Scientist: The binder covers a helix and nearby loops on a CinA family protein from Bacillota, a surface mixing hydrophobic and charged side chains.

The target sequence is: MNIFIRVCCPLLEIRKRLSIFSNSFNFRVEGNGFDNCIILNSDLHESMVESIFEIFEDVFYGEEDMNLAQSLVHELREKGLSFACAESLTGGMISSAIVDVPGCSEVFHEGLITYSNISKMDRLGVGEDTIIDYGAVSREVAIEMANGLIKDNVSIAVATTGIAGPTGGSENKPVGLTYISVVSEKNTECYEYCFYGNRNEIRKAATDMAIFKTLIYIKNNF

The starting minibinder is: MEMTEENKQLVREAAALFHFQIERDGPSEDEVAAMVKEELPLLSDEDAREMARLVLAKYEEWKAQ

Structure prediction before any mutation:
């Protein structure tokens, strides 16, 4: 019998957290980047299973054989919500992950790759003064990017902006710095992360976290 | 240590996590092995030393890009 524990958490951290149990039980991890599934295939006592869920509570997103993108599409459909994304550093990875899910057209309106500052202004209405005052990689710009997607047929929007590297960082804004905003008519949330890795690992981490934060936002607000 | 896809991923993630510390402090292989054991306490000493070598090699590969 397999128990699935879906987490937005990289493999090294999963192994670190599970080390409190030593090697007293069998498990495996399947996934990549931050989107991983802990698979338990031994006769674990219910109390052990509960302990594992508790140590992963902050990064847990499901018990089903569904990854982050599948879970988000499912939740959007269940709640009758529509979704759009604005991508800078993630460069279309969020859109691609959503489009991989059959039936996504029912919930996914558009993904915009607003990579240049001019594109953020022209396509999303990001303020020129906001970019001048805070930089394109900022909480303020991430929020304006997501707000630019909200319209009658888009109820939930996510935006990503950040520094994928290997260049482009500074002392104040290091490589890996990423802002993820999630917005709706109900409220605005924005998260700051500094991911580690090469360029593609940072972009993958930002993608997975953006999908995860959107999923949790929906569960908490709708 | 067998270089499964999982172990390759652990090496990559550890190299990413330790990146600034390696760059700033220039730690010895033994010091990196201690950092590895702190993150993965169940590794044998032999496996931690081998992982430290792989982490340092990955750091150098990354830096050359």
């Amino acid at each position: 019998m397999n128990i699935f524990i879906r987490v937005c958490c990289p493999l090294l951290e999963i192994r670190k957290r599970l080390s409190i149990f030593s090697n007293s039980f069998n498990f495996r991890v399947e996934g990549n980047g931050f989107d991983n599934c802990i698979i338990l295939n031994s006769d674990l006592h219910e109390s052990m299973v509960e302990s594992i869920f508790e140590i992963f509570e902050d990064v847990f997103y499901g018990e089903e054989d569904m990854n982050l993108a599948q879970s988000l599409v499912h939740e959007l459909r269940e709640k009758g919500l529509s979704f759009a994304c604005a991508e800078s550093l993630t460069g279309g990875m969020i859109s691609s992950a959503i489009v991989d899910v059959p039936g996504c057209s029912e919930v996914f309106h558009e993904g915009l790759i607003t990579y240049s500052n001019i594109s953020k202004m022209d396509r999303l209405g990001v303020g020129e003064d906001t970019i001048i005052d805070y930089g394109a990689v900022s909480r303020e710009v991430a929020i304006e990017m997501a707000n630019g997607l909200i319209k009658d047929n888009v109820s939930i929007a996510v935006a990503t902006t950040g520094i994928a590297g290997p260049t482009g960082g500074s002392e104040n804004k290091p490589v890996g710095l990423t802002y993820i905003s999630v917005v709706s008519e109900k409220n605005t949330e924005c998260y700051e992360y500094c991911f580690y890795g090469n360029r593609n690992e940072i972009r993958k981490a930002a993608t997975d976290m953006a999908i995860f934060k959107t999923l949790i936002y929906i569960k908490n607000n709708f | 240590m067998e270089m499964t896809e999982e172990n390759k991923q652990l090496v990559r993630e550890a190299a990413a996590l330790f990146h600034f510390q390696i760059e700033r402090d220039g730690p010895s292989e033994d010091e990196v092995a201690a950092m590895v054991k702190e993150e993965l306490p169940l590794l044998s000493d032999e496996d931690a030393r081998e992982m430290a070598r792989l982490v340092l090699a990955k750091y150098e590969e990354w830096k050359a890009q």

How do they meet?

Colleague: The structures and outcomes here all come from computation, not measurement. On the binder's first helix, Glu6, Gln9, Leu10 and Glu13 gather around target Leu11, while Arg12 reaches target Glu201, and Ala16 and Leu17 rest on target Tyr196. Binder Glu39 in the second helix and the following loop lie along the target helix from Leu12 to Ser19. Each step edits the baseline, the best design so far.

Scientist: With E13I, does the binder become less sticky toward the target?

Colleague: Yes, far less sticky, by prediction. Binder Glu13 sits against target Pro10, Leu11 and Leu12 and hydrogen-bonds to the backbone of both leucines. Isoleucine's side chain cannot make those bonds, which may be why no reliable pose emerges.

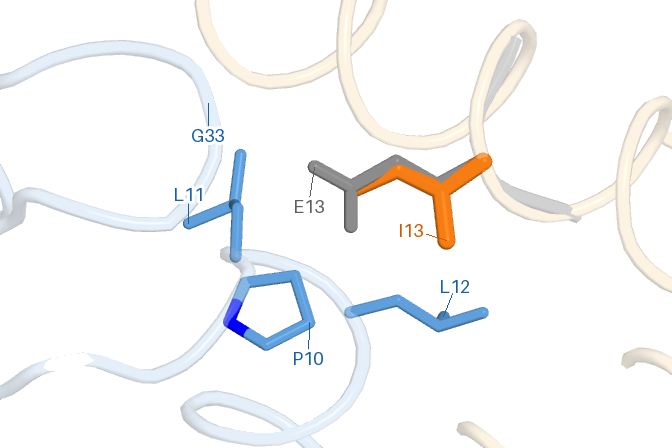
E13I overlaid on the earlier pose near target Pro10, Leu11 and Leu12, with the old side chain gray, the new one orange and target residues blue. Dashes in these pictures mark polar contacts in a single prediction; the discussion ignores those that don't recur across predictions.

Scientist: Does L10K make this a better binder?

Colleague: No, a far worse one in the prediction, with its placement uncertain. Binder Leu10 nestles against target Leu11 and Leu12, and lysine probably brings a charge where it is poorly solvated.

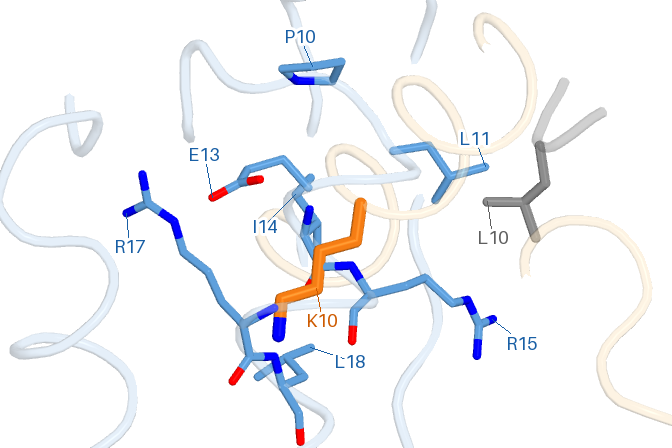
L10K overlaid on the earlier pose near target Pro10, Leu11 and Arg15.

Scientist: Is R12N positive, negative or null for affinity?

Colleague: Null, as predicted, so the baseline stays. Binder Arg12 forms a salt bridge with target Glu201, which asparagine only grazes. That bridge appears dispensable.

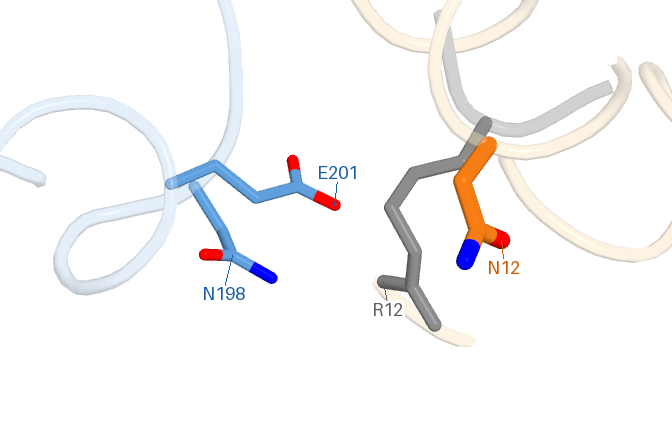
R12N with target Asn198 and Glu201.

Scientist: Is binding worse or better with A16G?

Colleague: Better, in the model, and A16G joins the baseline. Binder Ala16 leans on target Tyr196, whereas glycine just brushes Tyr196 and Gly197. Removing the methyl may ease the fit against this loop, though the contacts alone don't explain the gain.

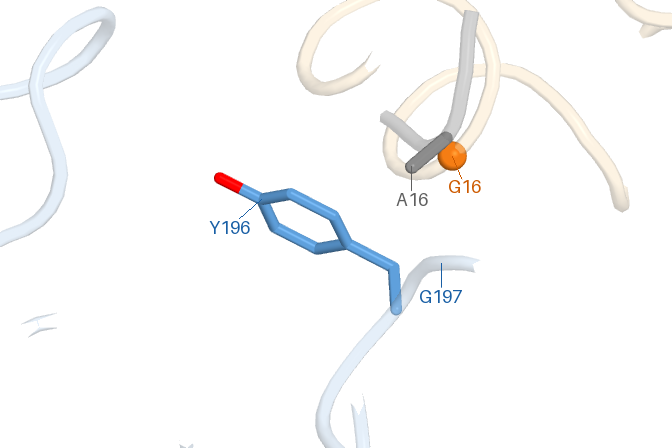
A16G with target Tyr196 and Gly197.

Scientist: Does E50A leave the binder less sticky?

Colleague: No, it is predicted to be about equally sticky, and the baseline is unchanged. This position on the binder's third helix has no lasting target contact with either side chain.

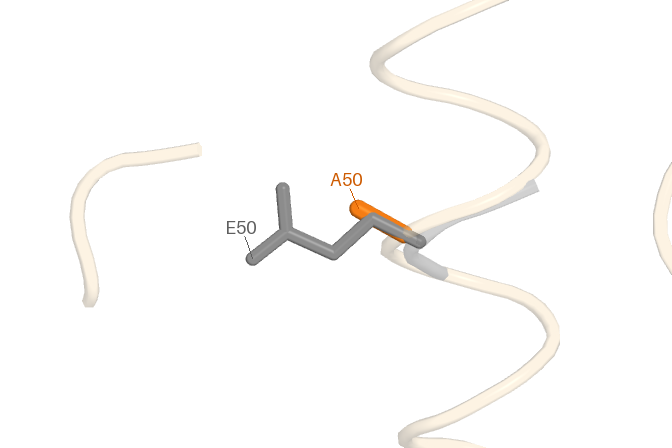
E50A, with no target residue close enough to draw.

Scientist: Does L10I+E39L improve the binder?

Colleague: No, predicted binding is far worse. Binder Ile10 touches target Leu11 and Arg15 instead of Leu11 and Leu12. Binder Leu39 still meets target Lys16 but loses glutamate's salt bridge to it. Either edit could be responsible, and a new contact between binder Trp62 and target Asn198 doesn't compensate.

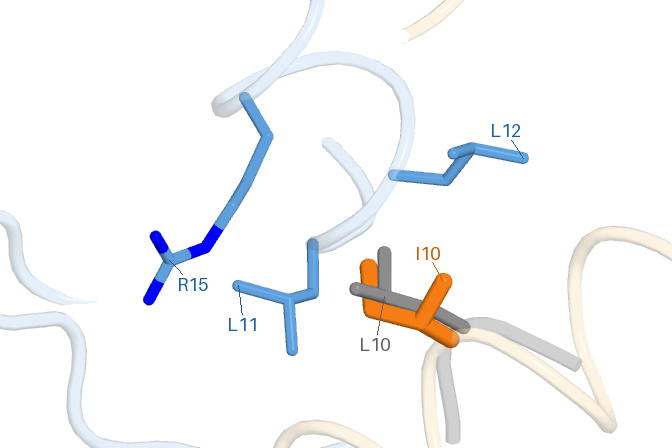
L10I with target Leu11, Leu12 and Arg15.

Scientist: How would you rate E6P+E13M for affinity?

Colleague: Strongly negative by prediction, with no dependable pose. Binder Glu6 normally touches target Leu11 and forms a salt bridge with Arg15. Proline lacks that charge and may disturb the helix, while methionine cannot replace binder Glu13's hydrogen bonds. This step can't separate their effects.

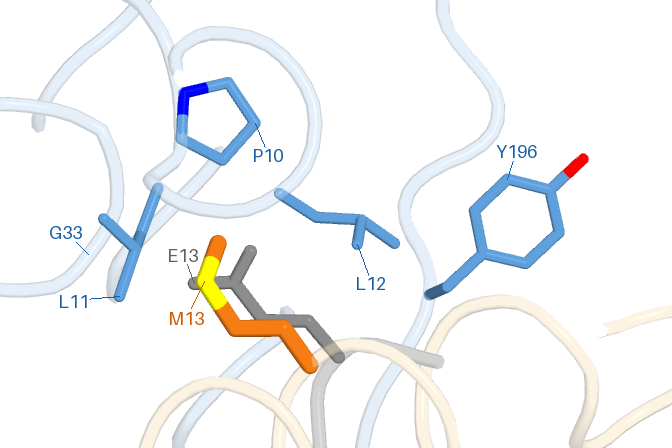
E13M with target Pro10, Leu11, Leu12 and Tyr196.

Scientist: Is binding worse or better with E39A+L40M?

Colleague: Far worse, as modelled. Binder Ala39 loses the salt bridge and hardly reaches target Lys16. In the binder's loop, Leu40 contacts target Leu12 and Arg15, but methionine keeps only Leu12. Both losses may matter, despite new hydrogen bonds from binder Gln9 to target Asn36 and the Gly33 backbone.

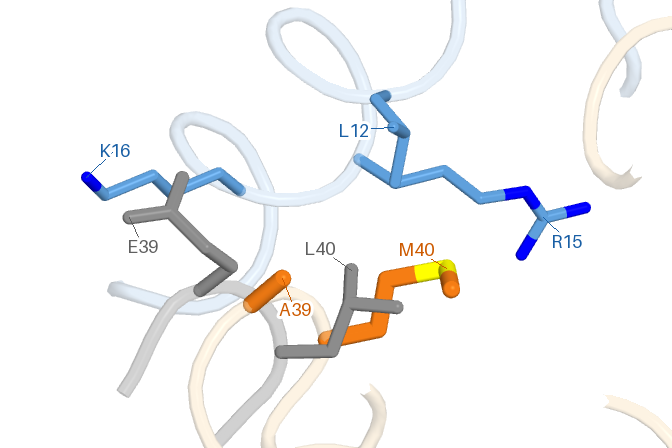
E39A+L40M with target Leu12, Arg15 and Lys16.

Scientist: With R49K, does the binder become less sticky?

Colleague: No, about equally sticky in the model, so arginine stays. The edit preserves a positive charge on the binder's third helix, and neither residue steadily engages the target.

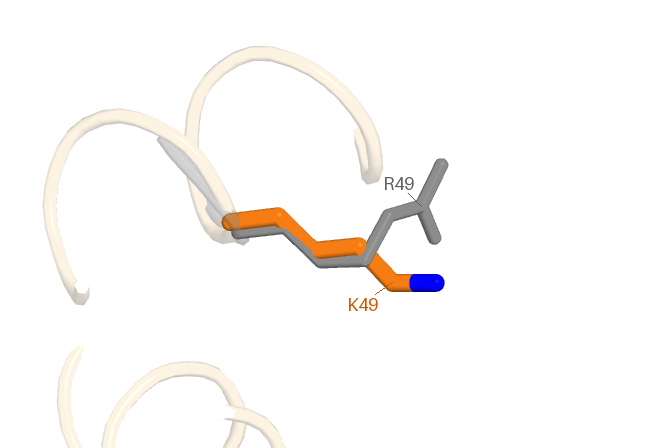
R49K, with no target residue within drawing range.

Scientist: Does E6M make a better binder?

Colleague: No, a far worse one is predicted. Methionine keeps the contact with target Leu11 and reaches Val29, but gives up the salt bridge to Arg15. Extra hydrophobic contact seems a poor substitute for that charge pair.

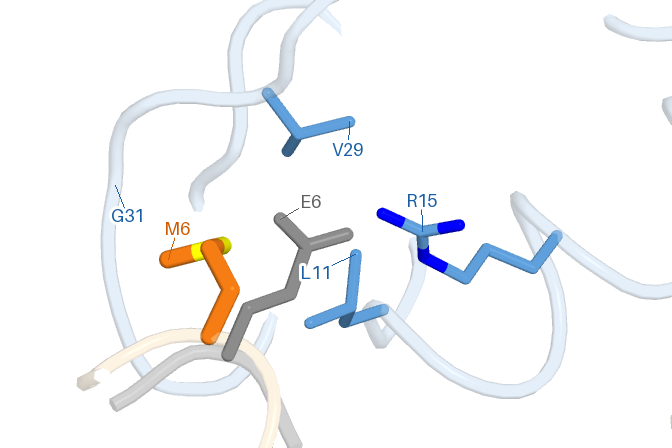
E6M with target Leu11, Arg15 and Val29.

Scientist: Rate E6A+L10I for affinity.

Colleague: Negative, by prediction. Binder Ile10 holds on to both target Leu11 and Leu12 this time, while Ala6 only skims Leu11 and loses the bridge to target Arg15. That fits the E6M result, although isoleucine may contribute too.

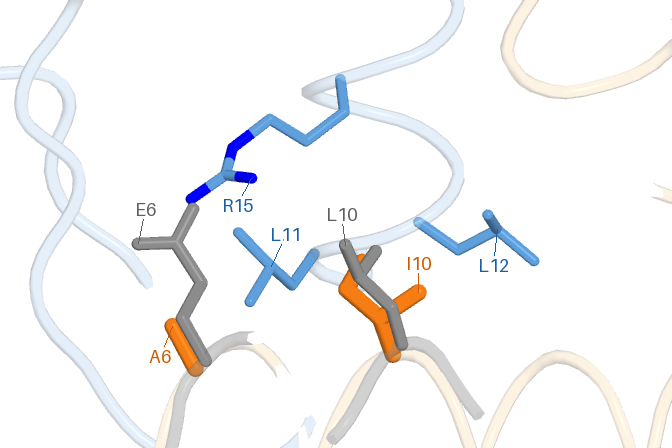
E6A+L10I with target Leu11, Leu12 and Arg15.

Scientist: Is binding worse or better with E39S+L40K?

Colleague: Far worse in the prediction, which finds no convincing pose. Serine removes the charge paired with target Lys16, and lysine puts a positive charge where leucine lay against target Leu12 and Arg15. Lost attraction and added repulsion are both plausible.

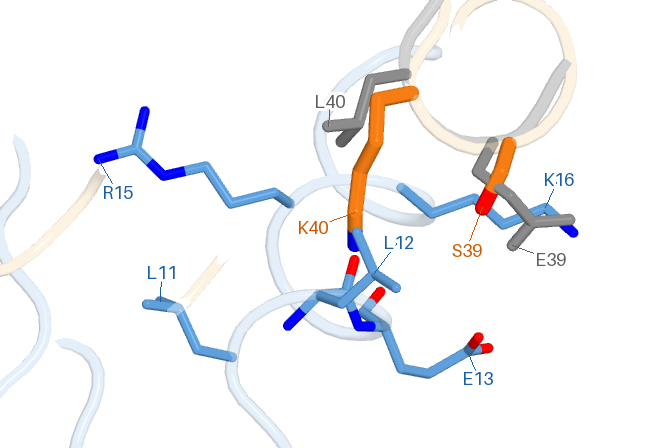
E39S+L40K overlaid on the earlier pose near target Leu12, Arg15 and Lys16.

Scientist: Does F20P+E50A make the binder less sticky?

Colleague: No, it is predicted to be stickier, and both edits join A16G in the baseline. Neither position steadily touches the target before or after, and binder Arg12 loses its bridge to target Glu201, so contacts don't explain the gain. E50A alone made little difference, which suggests Pro20 matters, perhaps by reshaping the first helix, but it might need its partner.

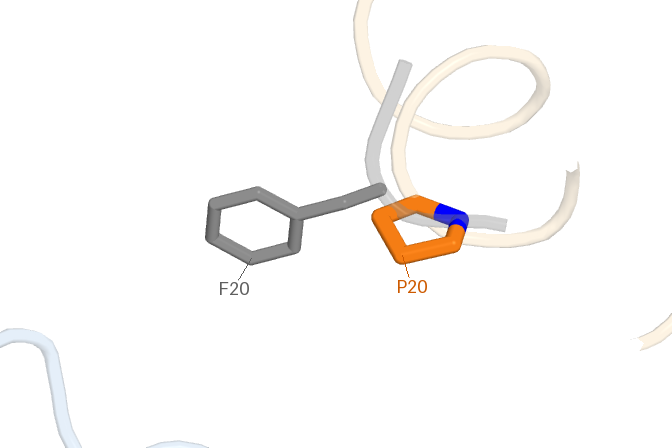
F20P, with no target residue near enough to show.

Scientist: Does L10A make this a better binder?

Colleague: No, a worse one, as computed. Leucine fits against target Leu11 and Leu12, while alanine scarcely reaches them and is probably too small. Binder Asn7 gains a hydrogen bond to target Arg15, but binder Glu39 loses its packing against target Lys16.

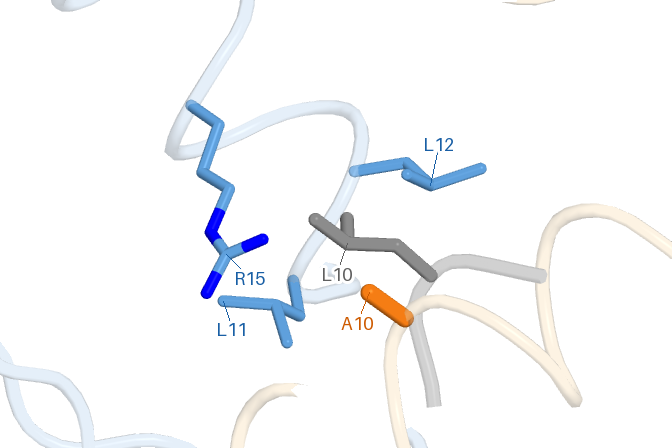
L10A with target Leu11, Leu12 and Arg15.

Scientist: Is L17K+V55T positive, negative or null for affinity?

Colleague: Negative, in the model. Binder Lys17 retains leucine's contact with target Tyr196 but sits near the similarly charged target Lys16. Position 55, on the binder's third helix, has no steady target contact either way. Repulsion or a change within the binder could be the cause.

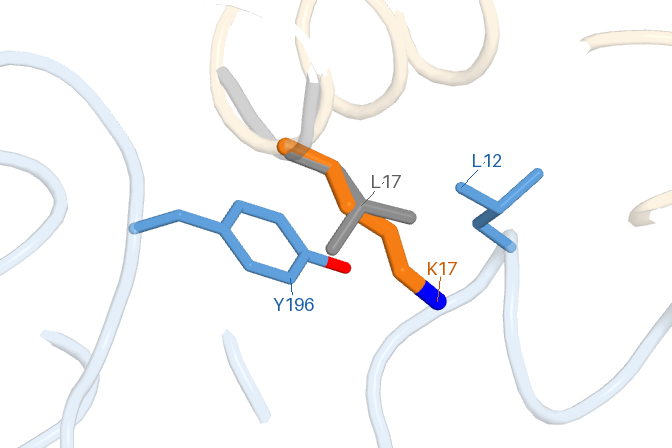
L17K with target Leu12 and Tyr196.

Scientist: Is binding worse or better with E38D?

Colleague: Neither; predicted binding is about unchanged, and the baseline stands. Both acids at this position on the binder's second helix only graze target Lys16, so length seems to matter little.

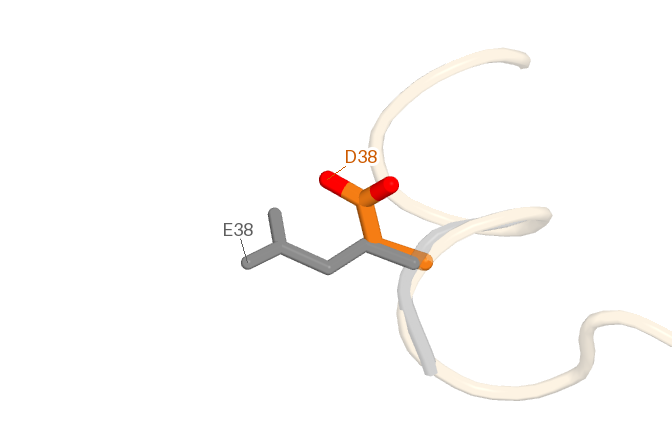
E38D, with no target residue close enough to draw.

Scientist: With L17K alone, does the binder become less sticky?

Colleague: No, about equally sticky by prediction, and the edit isn't kept. Lysine again rests on target Tyr196 near Lys16, so that like charge appears tolerable. The earlier loss therefore points to V55T, alone or in combination, though target contacts don't show why.

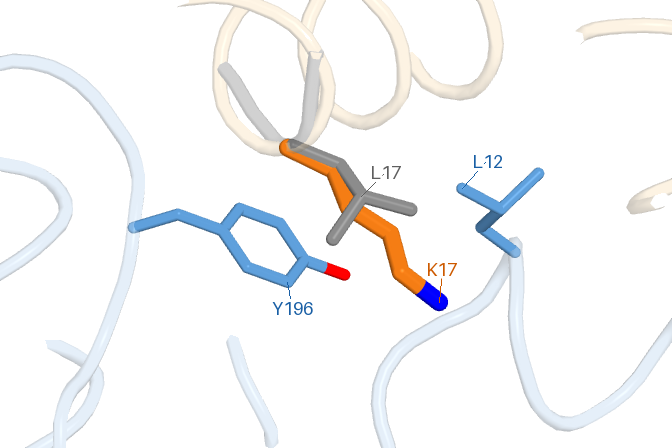
L17K with target Leu12 and Tyr196.

Scientist: Which design comes out best overall?

Colleague: The one carrying A16G+F20P+E50A, which is predicted to bind far better than the start, with a confidently modelled interface.

Its sequence is: MEMTEENKQLVREAAGLFHPQIERDGPSEDEVAAMVKEELPLLSDEDARAMARLVLAKYEEWKAQ

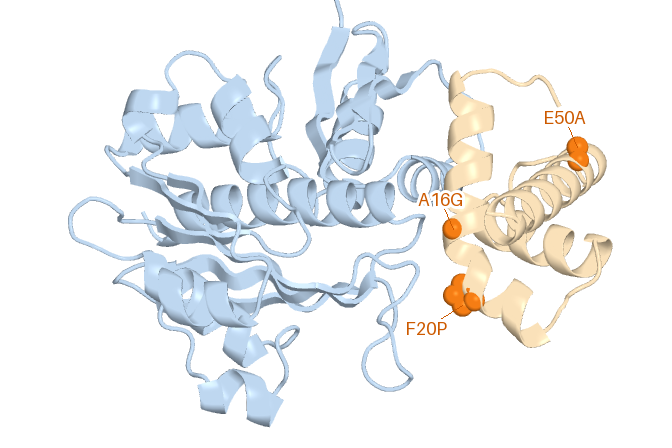
The whole final complex, with the target pale blue, the binder pale orange and the A16G+F20P+E50A changes as orange spheres.

Scientist: So what does this target want from a binder?

Colleague: The predictions favor hydrophobic cover for target Leu11 and Leu12, flanked by acids. On the binder, that means leucine at position 10, Glu13 hydrogen-bonding to the target backbone, and Glu6 pairing with target Arg15. They also favor keeping binder Glu39 opposite target Lys16 and binder Leu40 against target Leu12 and Arg15, though that evidence comes only from paired edits.

Near target Tyr196, they prefer glycine to alanine at binder position 16 and accept leucine or lysine at 17. Binder Pro20 with Ala50 is favored without steady target contact, and the bridge to target Glu201 looks optional. They argue against trading binder Glu6, Glu13 or Glu39 for uncharged residues, or making Leu10 small or charged, even when new contacts appear elsewhere.